Interviewer: A glutamate on a loop beside a run of strands marks this site on a bacterial DUF4926 domain-containing protein. Our binder is an antibody Fv, numbered sequentially along each chain.

The target is: MAPLFESGKTYTFYFSQEHGDTSITGLVVSYESPLVKIETEGLTRIINCSSAYFVEAVAKKEDEDLEGEVSD

The starting design is: VH: EVQLVESGGGLVQPGGSLRLSCAASGFTFSSAWMHWVRQAPGKGLEWVAYIYTLVDETYYADSVKGRFTISADTSKNTAYLQMNSLRAEDTAVYYCARFSLDVLPGEEYENYWGQGTLVTVSS VL: DIQMTQSPSSLSASVGDRVTITCRASQSIRFLLAWYQQKPGKAPKLLIYSASNLQSGVPSRFSGSRSGTDFTLTISSLQPEDFATYYCQQLIYGEPYTFGQGTKVEIK

This is the structural model for those sequences.
Amino acid sequence: MAPLFESGKTYTFYFSQEHGDTSITGLVVSYESPLVKIETEGLTRIINCSSAYFVEAVAKKEDEDLEGEVSD
Amino acid sequence: EVQLVESGGGLVQPGGSLRLSCAASGFTFSSAWMHWVRQAPGKGLEWVAYIYTLVDETYYADSVKGRFTISADTSKNTAYLQMNSLRAEDTAVYYCARFSLDVLPGEEYENYWGQGTLVTVSS
Amino acid sequence: DIQMTQSPSSLSASVGDRVTITCRASQSIRFLLAWYQQKPGKAPKLLIYSASNLQSGVPSRFSGSRSGTDFTLTISSLQPEDFATYYCQQLIYGEPYTFGQGTKVEIK
């Protein structure tokens, strides 16, 4: 049973706002739906994933599934 | 004031090794995205690798994967690039850089580069 | 990997001209594109981040725009100090942070 957000994993959070799009990339510390706590560049931030501006969160792709590396 | 100072460049033979250093100051190094970017003489910019120092997450360009290792020592505020199995095409100026990945209200967008250090791979 | 196709590779223009440089991404990079200026013997200098945001201290004659995967840097009135090489870079997390091949801007 996989959690929605994995603690200790880095995600990029995308938002779409009236004057432009933004993103935040950080390490997920904890998750209490719909709030996720992240560490980014020396700051702790809490993101509301139910916000009307929230678009999605994307984790880094896994690039290893055998001894050899496979991109994408 | 943010400063990034590269060192460790020089002349090395093909197949040799070299370690570059990037001494950093003026920001929180223990939770930073640090990059190496290189530029061959007369050529364009090529991204090489990053490290996220909080968790030692690393990522490499395909051209250097398996030969180069990026690392950081947060007690010394220093990032490193260990370059093994060097080839002539690795000849370049190597820049250390710090890029902000976030754009948030009220926050300064960080984009800082060192002066570069020249690595020449030649017989 | 995401390829960044930058055009033109070089151009000549006069002081006061409007200059346009483009980058096309091989796949969606959303808004995550930066524009840099580089003068000989110097590190790159950031001009534009997130496709259209002007970096602090950069003259307002520089602007950036996006249409899908096509990105444009515009210099509205070229100045003598704008003689340089310009690069785009995509910044999608989880991908190599690839640059375009550069555009050399020369003054006629």
């Amino acid at each position: 049973m996989a959690p929605l957000f994995e603690s200790g994993k880095t995600y990029t959070f995308y938002f779409s706002q009236e004057h432009g799009d933004t993103s935040i990339t950080g390490l997920v510390v904890s998750y209490e739906s719909p709030l996720v706590k992240i560490e980014t560049e020396g700051l702790t931030r809490i993101i509301n994933c139910s916000s009307a501006y929230f678009v999605e969160a994307v984790a880094k792709k896994e690039d290893e599934d055998l001894e050899g590396e496979v991109s994408d | 004031e943010v400063q990034l100072v590269e060192s460790g460049g020089g002349l090395v033979q093909p197949g040799g090794s070299l370690r570059l250093s990037c001494a950093a100051s003026g920001f929180t190094f223990s939770s930073a995205w640090m990059h190496w970017v290189r530029q061959a003489p007369g050529k364009g910019l090529e991204w090489v690798a990053y490290i996220y120092t909080l968790v030692d997450e690393t990522y490499y360009a395909d051209s250097v994967k398996g030969r180069f290792t990026i690392s950081a020592d947060t007690s010394k505020n220093t990032a490193y690039l260990q370059m093994n199995s060097l080839r002539a095409e690795d000849t370049a100026v190597y820049y250390c850089a710090r890029f902000s990945l976030d754009v948030l209200p009220g926050e300064e967008y960080e984009n800082y580069w060192g002066q570069g250090t020249l690595v020449t791979v030649s017989s | 990997d995401i390829q960044m196709t930058q055009s033109p590779s070089s151009l000549s223009a006069s002081v006061g001209d409007r200059v346009t440089i483009t980058c096309r991404a091989s796949q969606s990079i959303r808004f995550l594109l930066a524009w840099y200026q580089q003068k000989p013997g110097k590190a790159p200098k950031l001009l534009i981040y997130s496709a259209s945001n002007l970096q602090s201290g950069v003259p307002s004659r520089f602007s950036g725009s996006r249409s899908g995967t096509d990105f444009t840097l515009t210099i509205s009135s070229l100045q003598p100090e704008d003689f340089a090489t310009y690069y785009c870079q995509q910044l999608i997390y989880g991908e190599p942070y690839t640059f375009g091949q550069g555009t050399k801007v020369e003054i006629k």

Designer: That glutamate is the target's Glu41. All structures and binding outcomes here come from computation, not measurement. The baseline is our best design so far, initially the starting one.

Interviewer: Is predicted binding lost with VH Tyr52Arg plus VL Tyr93Phe?

Designer: Yes, it declines. VH Tyr52 originally hydrogen-bonds to the target's Glu39 backbone, while VL Tyr93 rests against its Thr10, Thr25 and Lys60. The mutant has no reliable pose, and neither substitution can be singled out.

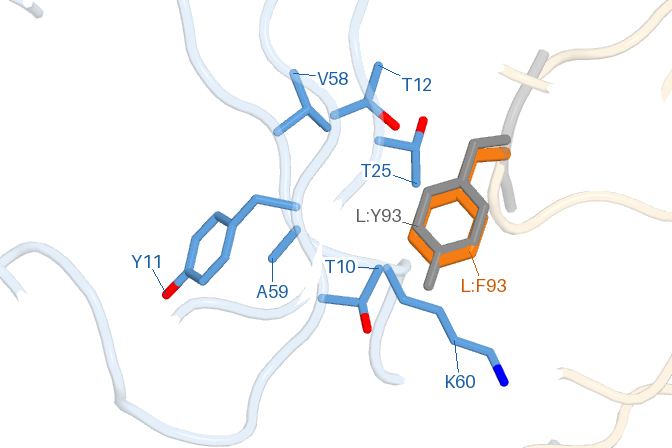
VL Tyr93Phe near target Thr10, Thr25 and Lys60, with the old side chain gray, the new one orange and target residues blue. In every panel, a dashed line is a polar contact in that particular model; some don't hold up in repeat predictions, and the text doesn't count them.

Interviewer: Claim: VH Asp102Ser binds better than the baseline. Agree or disagree?

Designer: Disagree; it's predicted to be about equal. In CDR-H3, serine keeps the contacts with target Ile24 and Thr25 and removes a negative charge near Glu41. A hydrogen bond to Thr40 goes, as does VH Arg98's salt bridge to Glu41, so gains and losses may cancel.

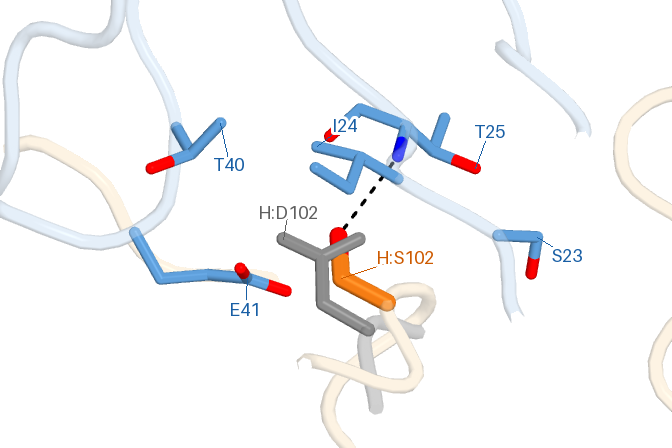
VH Asp102Ser beside target Ile24, Thr25, Thr40 and Glu41.

Interviewer: Is VH Ser31Gly an upgrade or a downgrade?

Designer: Neither; the prediction is a sideways move. This CDR-H1 serine hydrogen-bonds to the backbone of target Glu41 and Gly42, which glycine only grazes. Those bonds seem dispensable here, but serine stays.

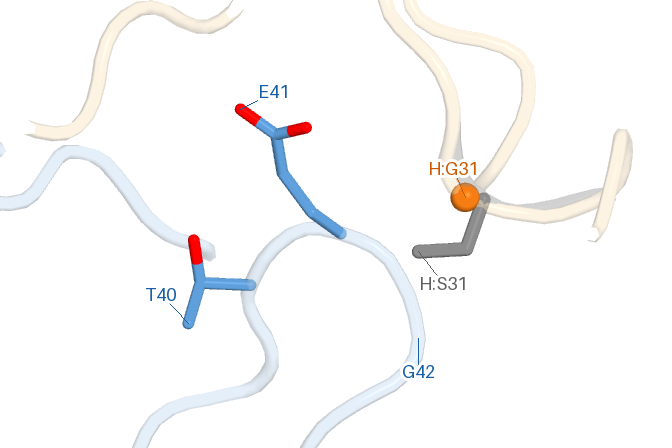
VH Ser31Gly beside target Glu41 and Gly42.

Interviewer: Does VH Leu101Pro with Val103Trp undermine the baseline?

Designer: Yes, predicted binding falls sharply. Leu101 lies against target Thr25, and Val103 pairs backbone to backbone with Ser23. The mutant's pose is uncertain; proline's rigidity or tryptophan's bulk could disturb that pairing.

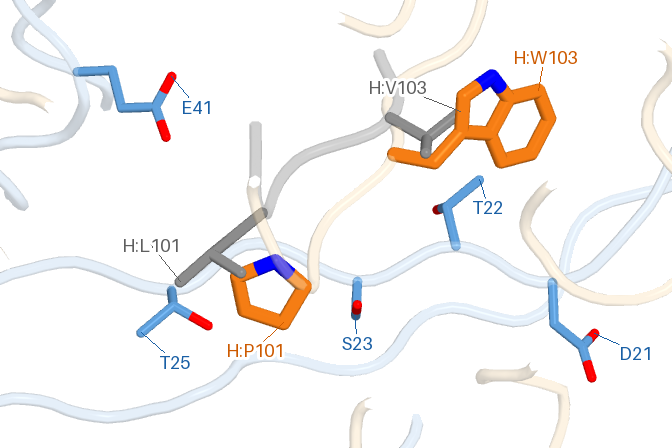
VH Leu101Pro and Val103Trp near target Ser23 and Thr25.

Interviewer: Is binding lost with VL Tyr93Gly plus Glu95Leu?

Designer: Yes, a steep decline is predicted, with no dependable pose. CDR-L3 gives up a glutamate near target Asp72 and the ring spanning Thr10, Thr25 and Lys60. Losing that ring may outweigh any relief from charge repulsion.

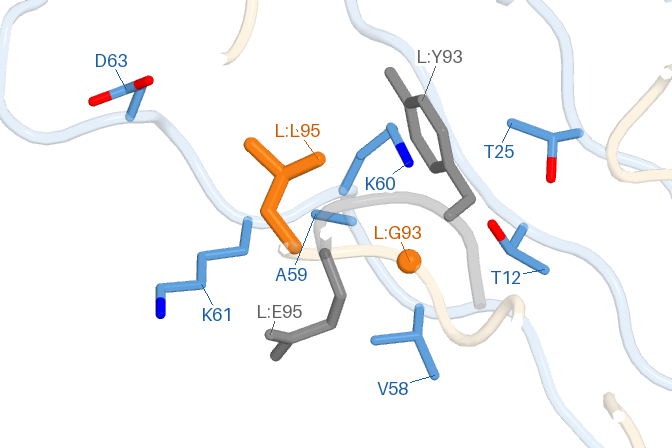
VL Tyr93Gly and Glu95Leu near target Thr25, Lys60 and Lys61.

Interviewer: Claim: VH Tyr52Phe is a better binder. Agree?

Designer: Agree, it's predicted to bind better and becomes the baseline. This CDR-H2 ring trades its hydrogen bond to target Glu39 for packing against Leu27 and Thr40. VH Trp33 gains a hydrogen bond to Thr40 as VH Asp102 loses one. Without its hydroxyl, the ring probably settles more snugly.

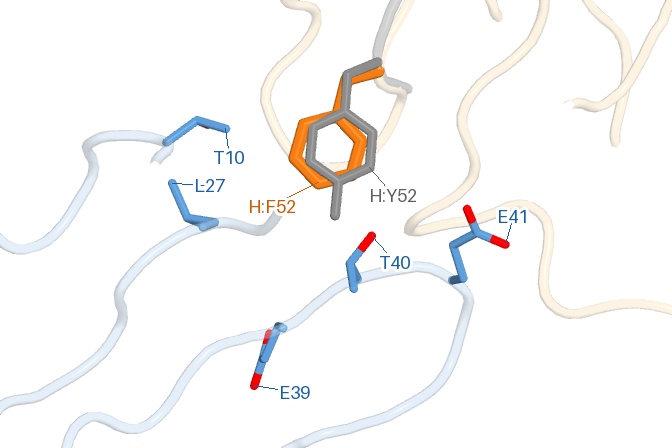
VH Tyr52Phe beside target Leu27, Glu39 and Thr40.

Interviewer: Upgrade or downgrade for VL Ile92Leu?

Designer: Neither, by prediction, so isoleucine stays. Both isomers only brush target Tyr14, which suggests their shape matters little.

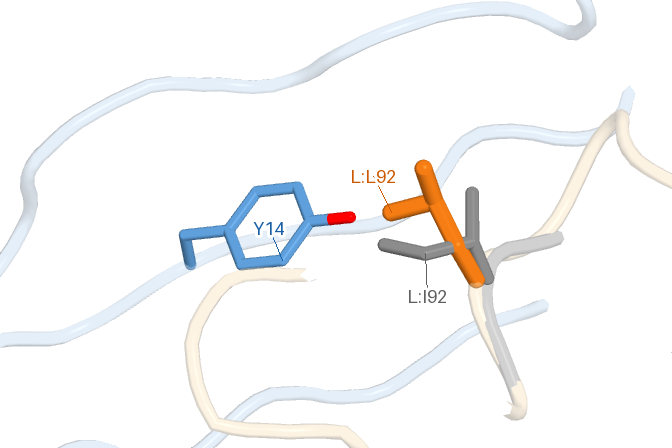
VL Ile92Leu near target Tyr14.

Interviewer: Does VL Glu95Asp undermine the baseline?

Designer: No, its computed binding keeps pace. In this baseline Glu95 forms a salt bridge with target Lys61, and the shorter acid reaches it too. Glutamate remains.

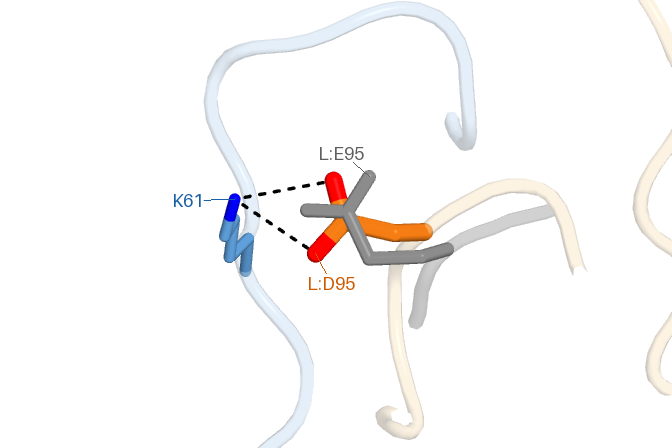
VL Glu95Asp beside target Lys61.

Interviewer: Is binding lost with VL Gly94Asp?

Designer: No, a gain is predicted, and this mutant becomes the baseline. Glycine scarcely meets target Lys60 and Lys61. Aspartate sits against both, forms a salt bridge with Lys60 and hydrogen-bonds with Lys61. An acid plausibly suits this positively charged loop.

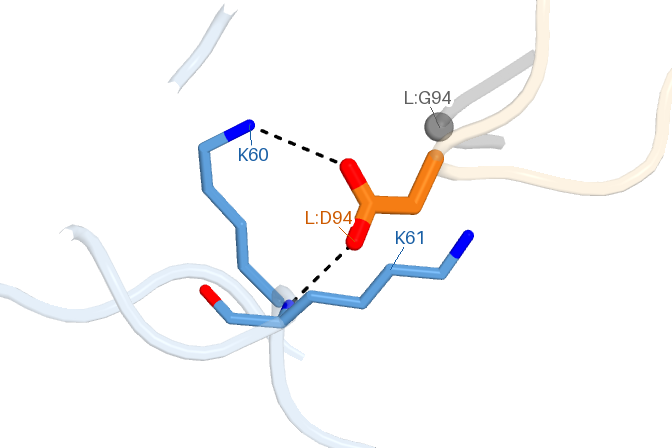
VL Gly94Asp beside target Lys60 and Lys61.

Interviewer: Claim: VH Ser31Val improves on that baseline. Agree?

Designer: Disagree; it's expected to bind worse. Serine's hydrogen bonds to target Glu41 and Gly42 give way to a backbone bond with Gly42 alone, and VH Trp33 and Phe52 lose hold of Thr40. Since glycine is tolerated, valine's branched bulk is the likelier problem.

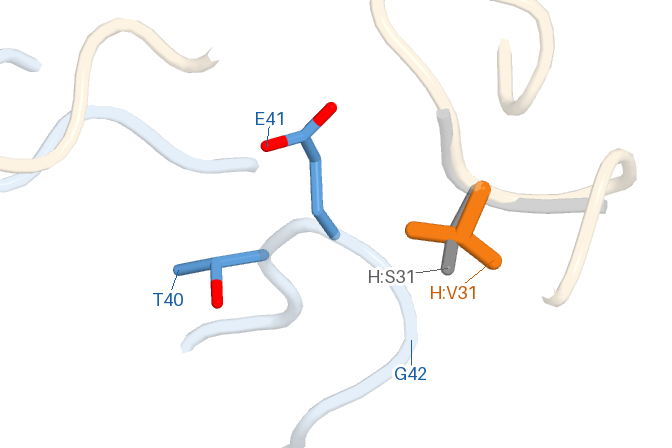
VH Ser31Val beside target Thr40, Glu41 and Gly42.

Interviewer: Is VH Leu101Ala an upgrade or a downgrade?

Designer: A sideways move in the prediction. Leucine's packing against target Thr25 disappears, and alanine just skims Ser23. That packing apparently contributes little, though we keep leucine.

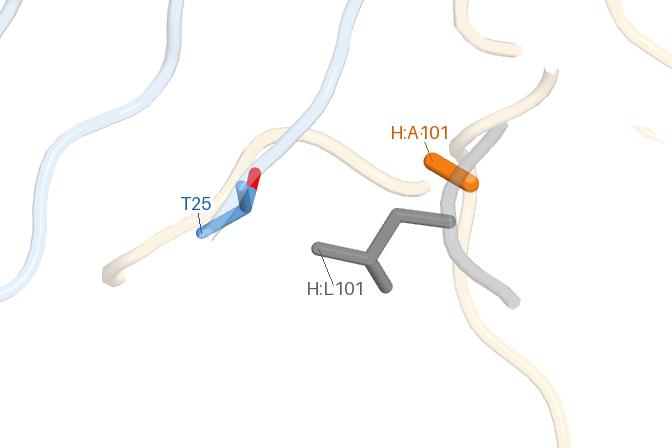
VH Leu101Ala near target Thr25.

Interviewer: Does VH Asp102Val with Pro105Leu undermine what already works?

Designer: No, it's predicted to build on it, and both substitutions enter the baseline. Asp102 by now hardly reaches the target, whereas valine nestles against Ile24 and Glu41. Proline contacts Thr22; leucine extends to Gln17, His19 and Gly20 as well. VH Leu101 gains a backbone bond with Thr25, although VH Glu107 loses its salt bridge to Arg45. Broader packing may explain the gain, but the credit can't be divided.

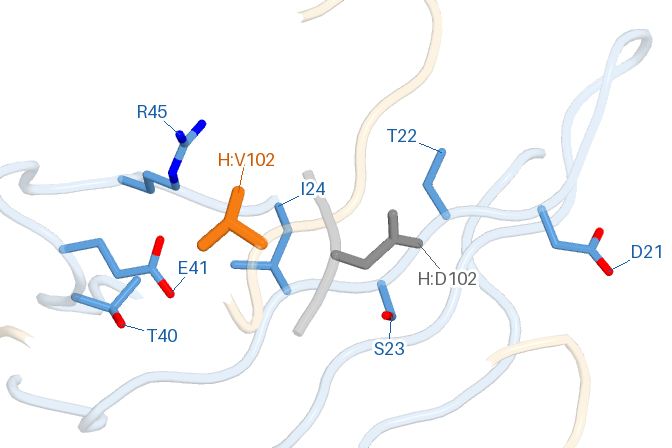
VH Asp102Val near target Ile24, Thr40 and Glu41.

Interviewer: Is binding lost with VH Val102Trp?

Designer: Yes, it declines in the prediction. Tryptophan still meets target Ile24 and Glu41, adds a hydrogen bond to Glu41, and the Arg45 salt bridge returns. However, VH Leu101 loses its backbone bond to Glu41, and VH Leu105 leaves Gly20. The large ring may displace the loop, though the contacts alone don't settle it.

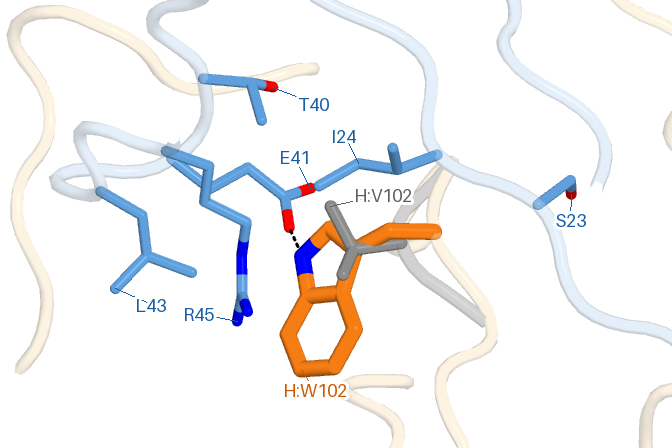
VH Val102Trp beside target Ile24, Glu41 and Arg45.

Interviewer: Claim: VL Arg30Lys beats the baseline. Agree?

Designer: Disagree; predicted binding is about equal, and arginine stays. Either long, positive side chain in CDR-L1 lies against target Tyr14 and forms a salt bridge with Glu56.

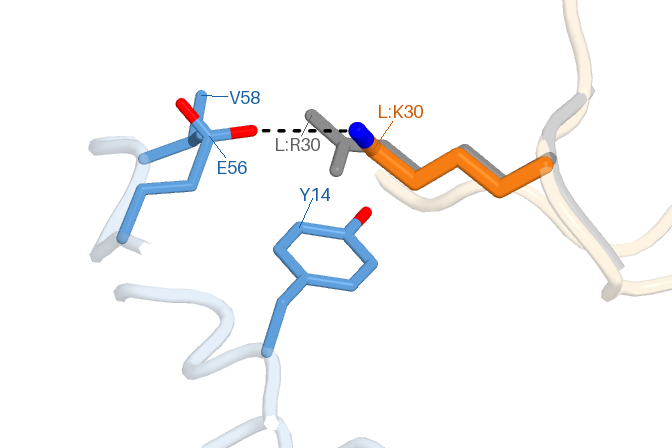
VL Arg30Lys beside target Tyr14 and Glu56.

Interviewer: Upgrade or downgrade for VL Tyr93Leu with Asp94Gln?

Designer: A large predicted downgrade. Leucine keeps target Lys60 but misses Thr10 and Thr25. Glutamine shifts to Val58 and Ala59, giving up aspartate's bonds with both lysines. New salt bridges from VH Lys65 to the target's acidic tail apparently can't compensate.

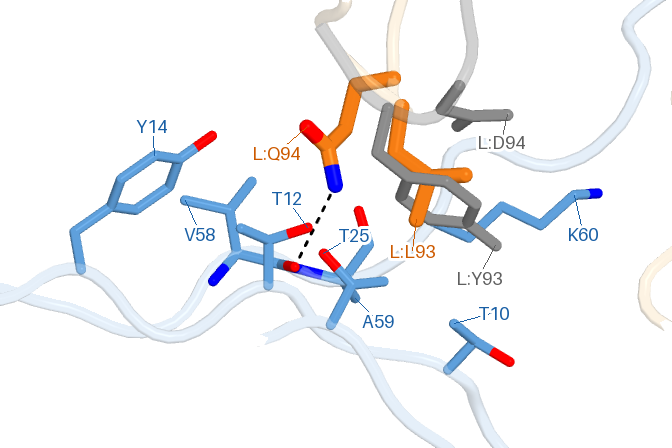
VL Tyr93Leu and Asp94Gln near target Thr10, Thr25, Val58 and Lys60.

Interviewer: Does VH Phe52Tyr with VL Tyr93Ser undermine the baseline?

Designer: Yes, predicted binding suffers badly. VH Tyr52 exchanges packing on target Thr40 for its old bond to Glu39. VL Ser93 hydrogen-bonds to Thr12 and Lys60 but loses the ring's packing, and VL Asp94's salt bridge breaks. Tyrosine at VH 52 already fares worse than phenylalanine on an earlier baseline, so both substitutions may contribute.

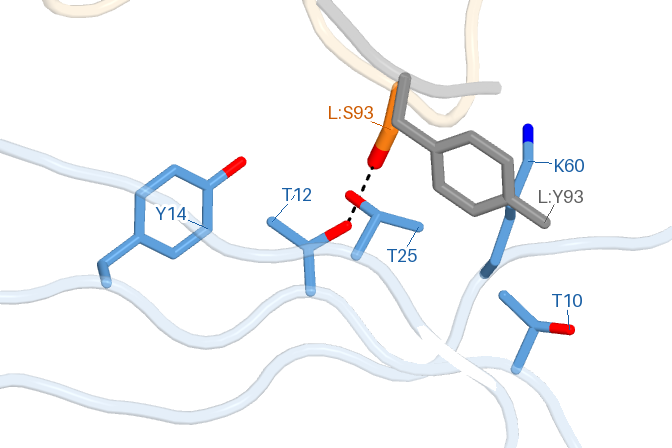
VL Tyr93Ser near target Thr10, Thr12, Thr25 and Lys60.

Interviewer: Is binding lost with VH Ser100Thr?

Designer: No, it's predicted to be preserved. Either hydroxyl hydrogen-bonds to target Glu41, and the extra methyl offers no evident benefit, so serine stays.

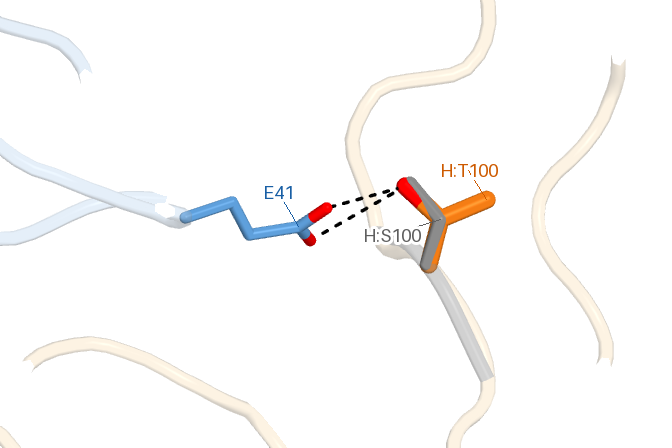
VH Ser100Thr beside target Glu41.

Interviewer: Which design comes out best overall?

Designer: The one carrying VH Tyr52Phe, Asp102Val and Pro105Leu with VL Gly94Asp. It's predicted to bind far better than the start, with a confidently modelled interface.

Its sequence is: VH: EVQLVESGGGLVQPGGSLRLSCAASGFTFSSAWMHWVRQAPGKGLEWVAYIFTLVDETYYADSVKGRFTISADTSKNTAYLQMNSLRAEDTAVYYCARFSLVVLLGEEYENYWGQGTLVTVSS VL: DIQMTQSPSSLSASVGDRVTITCRASQSIRFLLAWYQQKPGKAPKLLIYSASNLQSGVPSRFSGSRSGTDFTLTISSLQPEDFATYYCQQLIYDEPYTFGQGTKVEIK

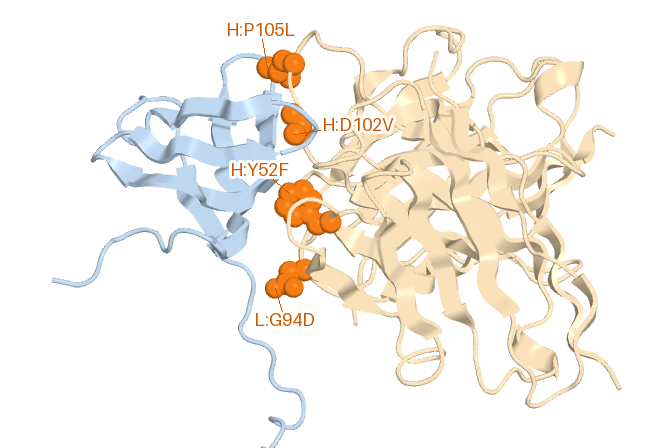
The final complex, with the target pale blue, the binder pale orange and side chains that differ from the start as orange spheres.

Interviewer: What does this target want from a binder?

Designer: The predictions favor a CDR-H3 that pairs its backbone with target Ser23 and Thr25, with moderately sized nonpolar side chains at VH 102 and 105, an advantage seen only as a pair. Around target Thr40 and Glu41, they favor phenylalanine at VH 52, a small residue at VH 31 and a hydroxyl at VH 100, alongside the unchanged VH Trp33 and Arg98.

In VL, the favored designs place acids at 94 and 95 against target Lys60 and Lys61, and a positive charge at 30 against Glu56. VL Tyr93 looks worth keeping: every mutant replacing it has weaker predicted binding, although each carries a second substitution. The predictions argue against valine at VH 31, tryptophan at VH 102, and proline at VH 101 combined with tryptophan at VH 103.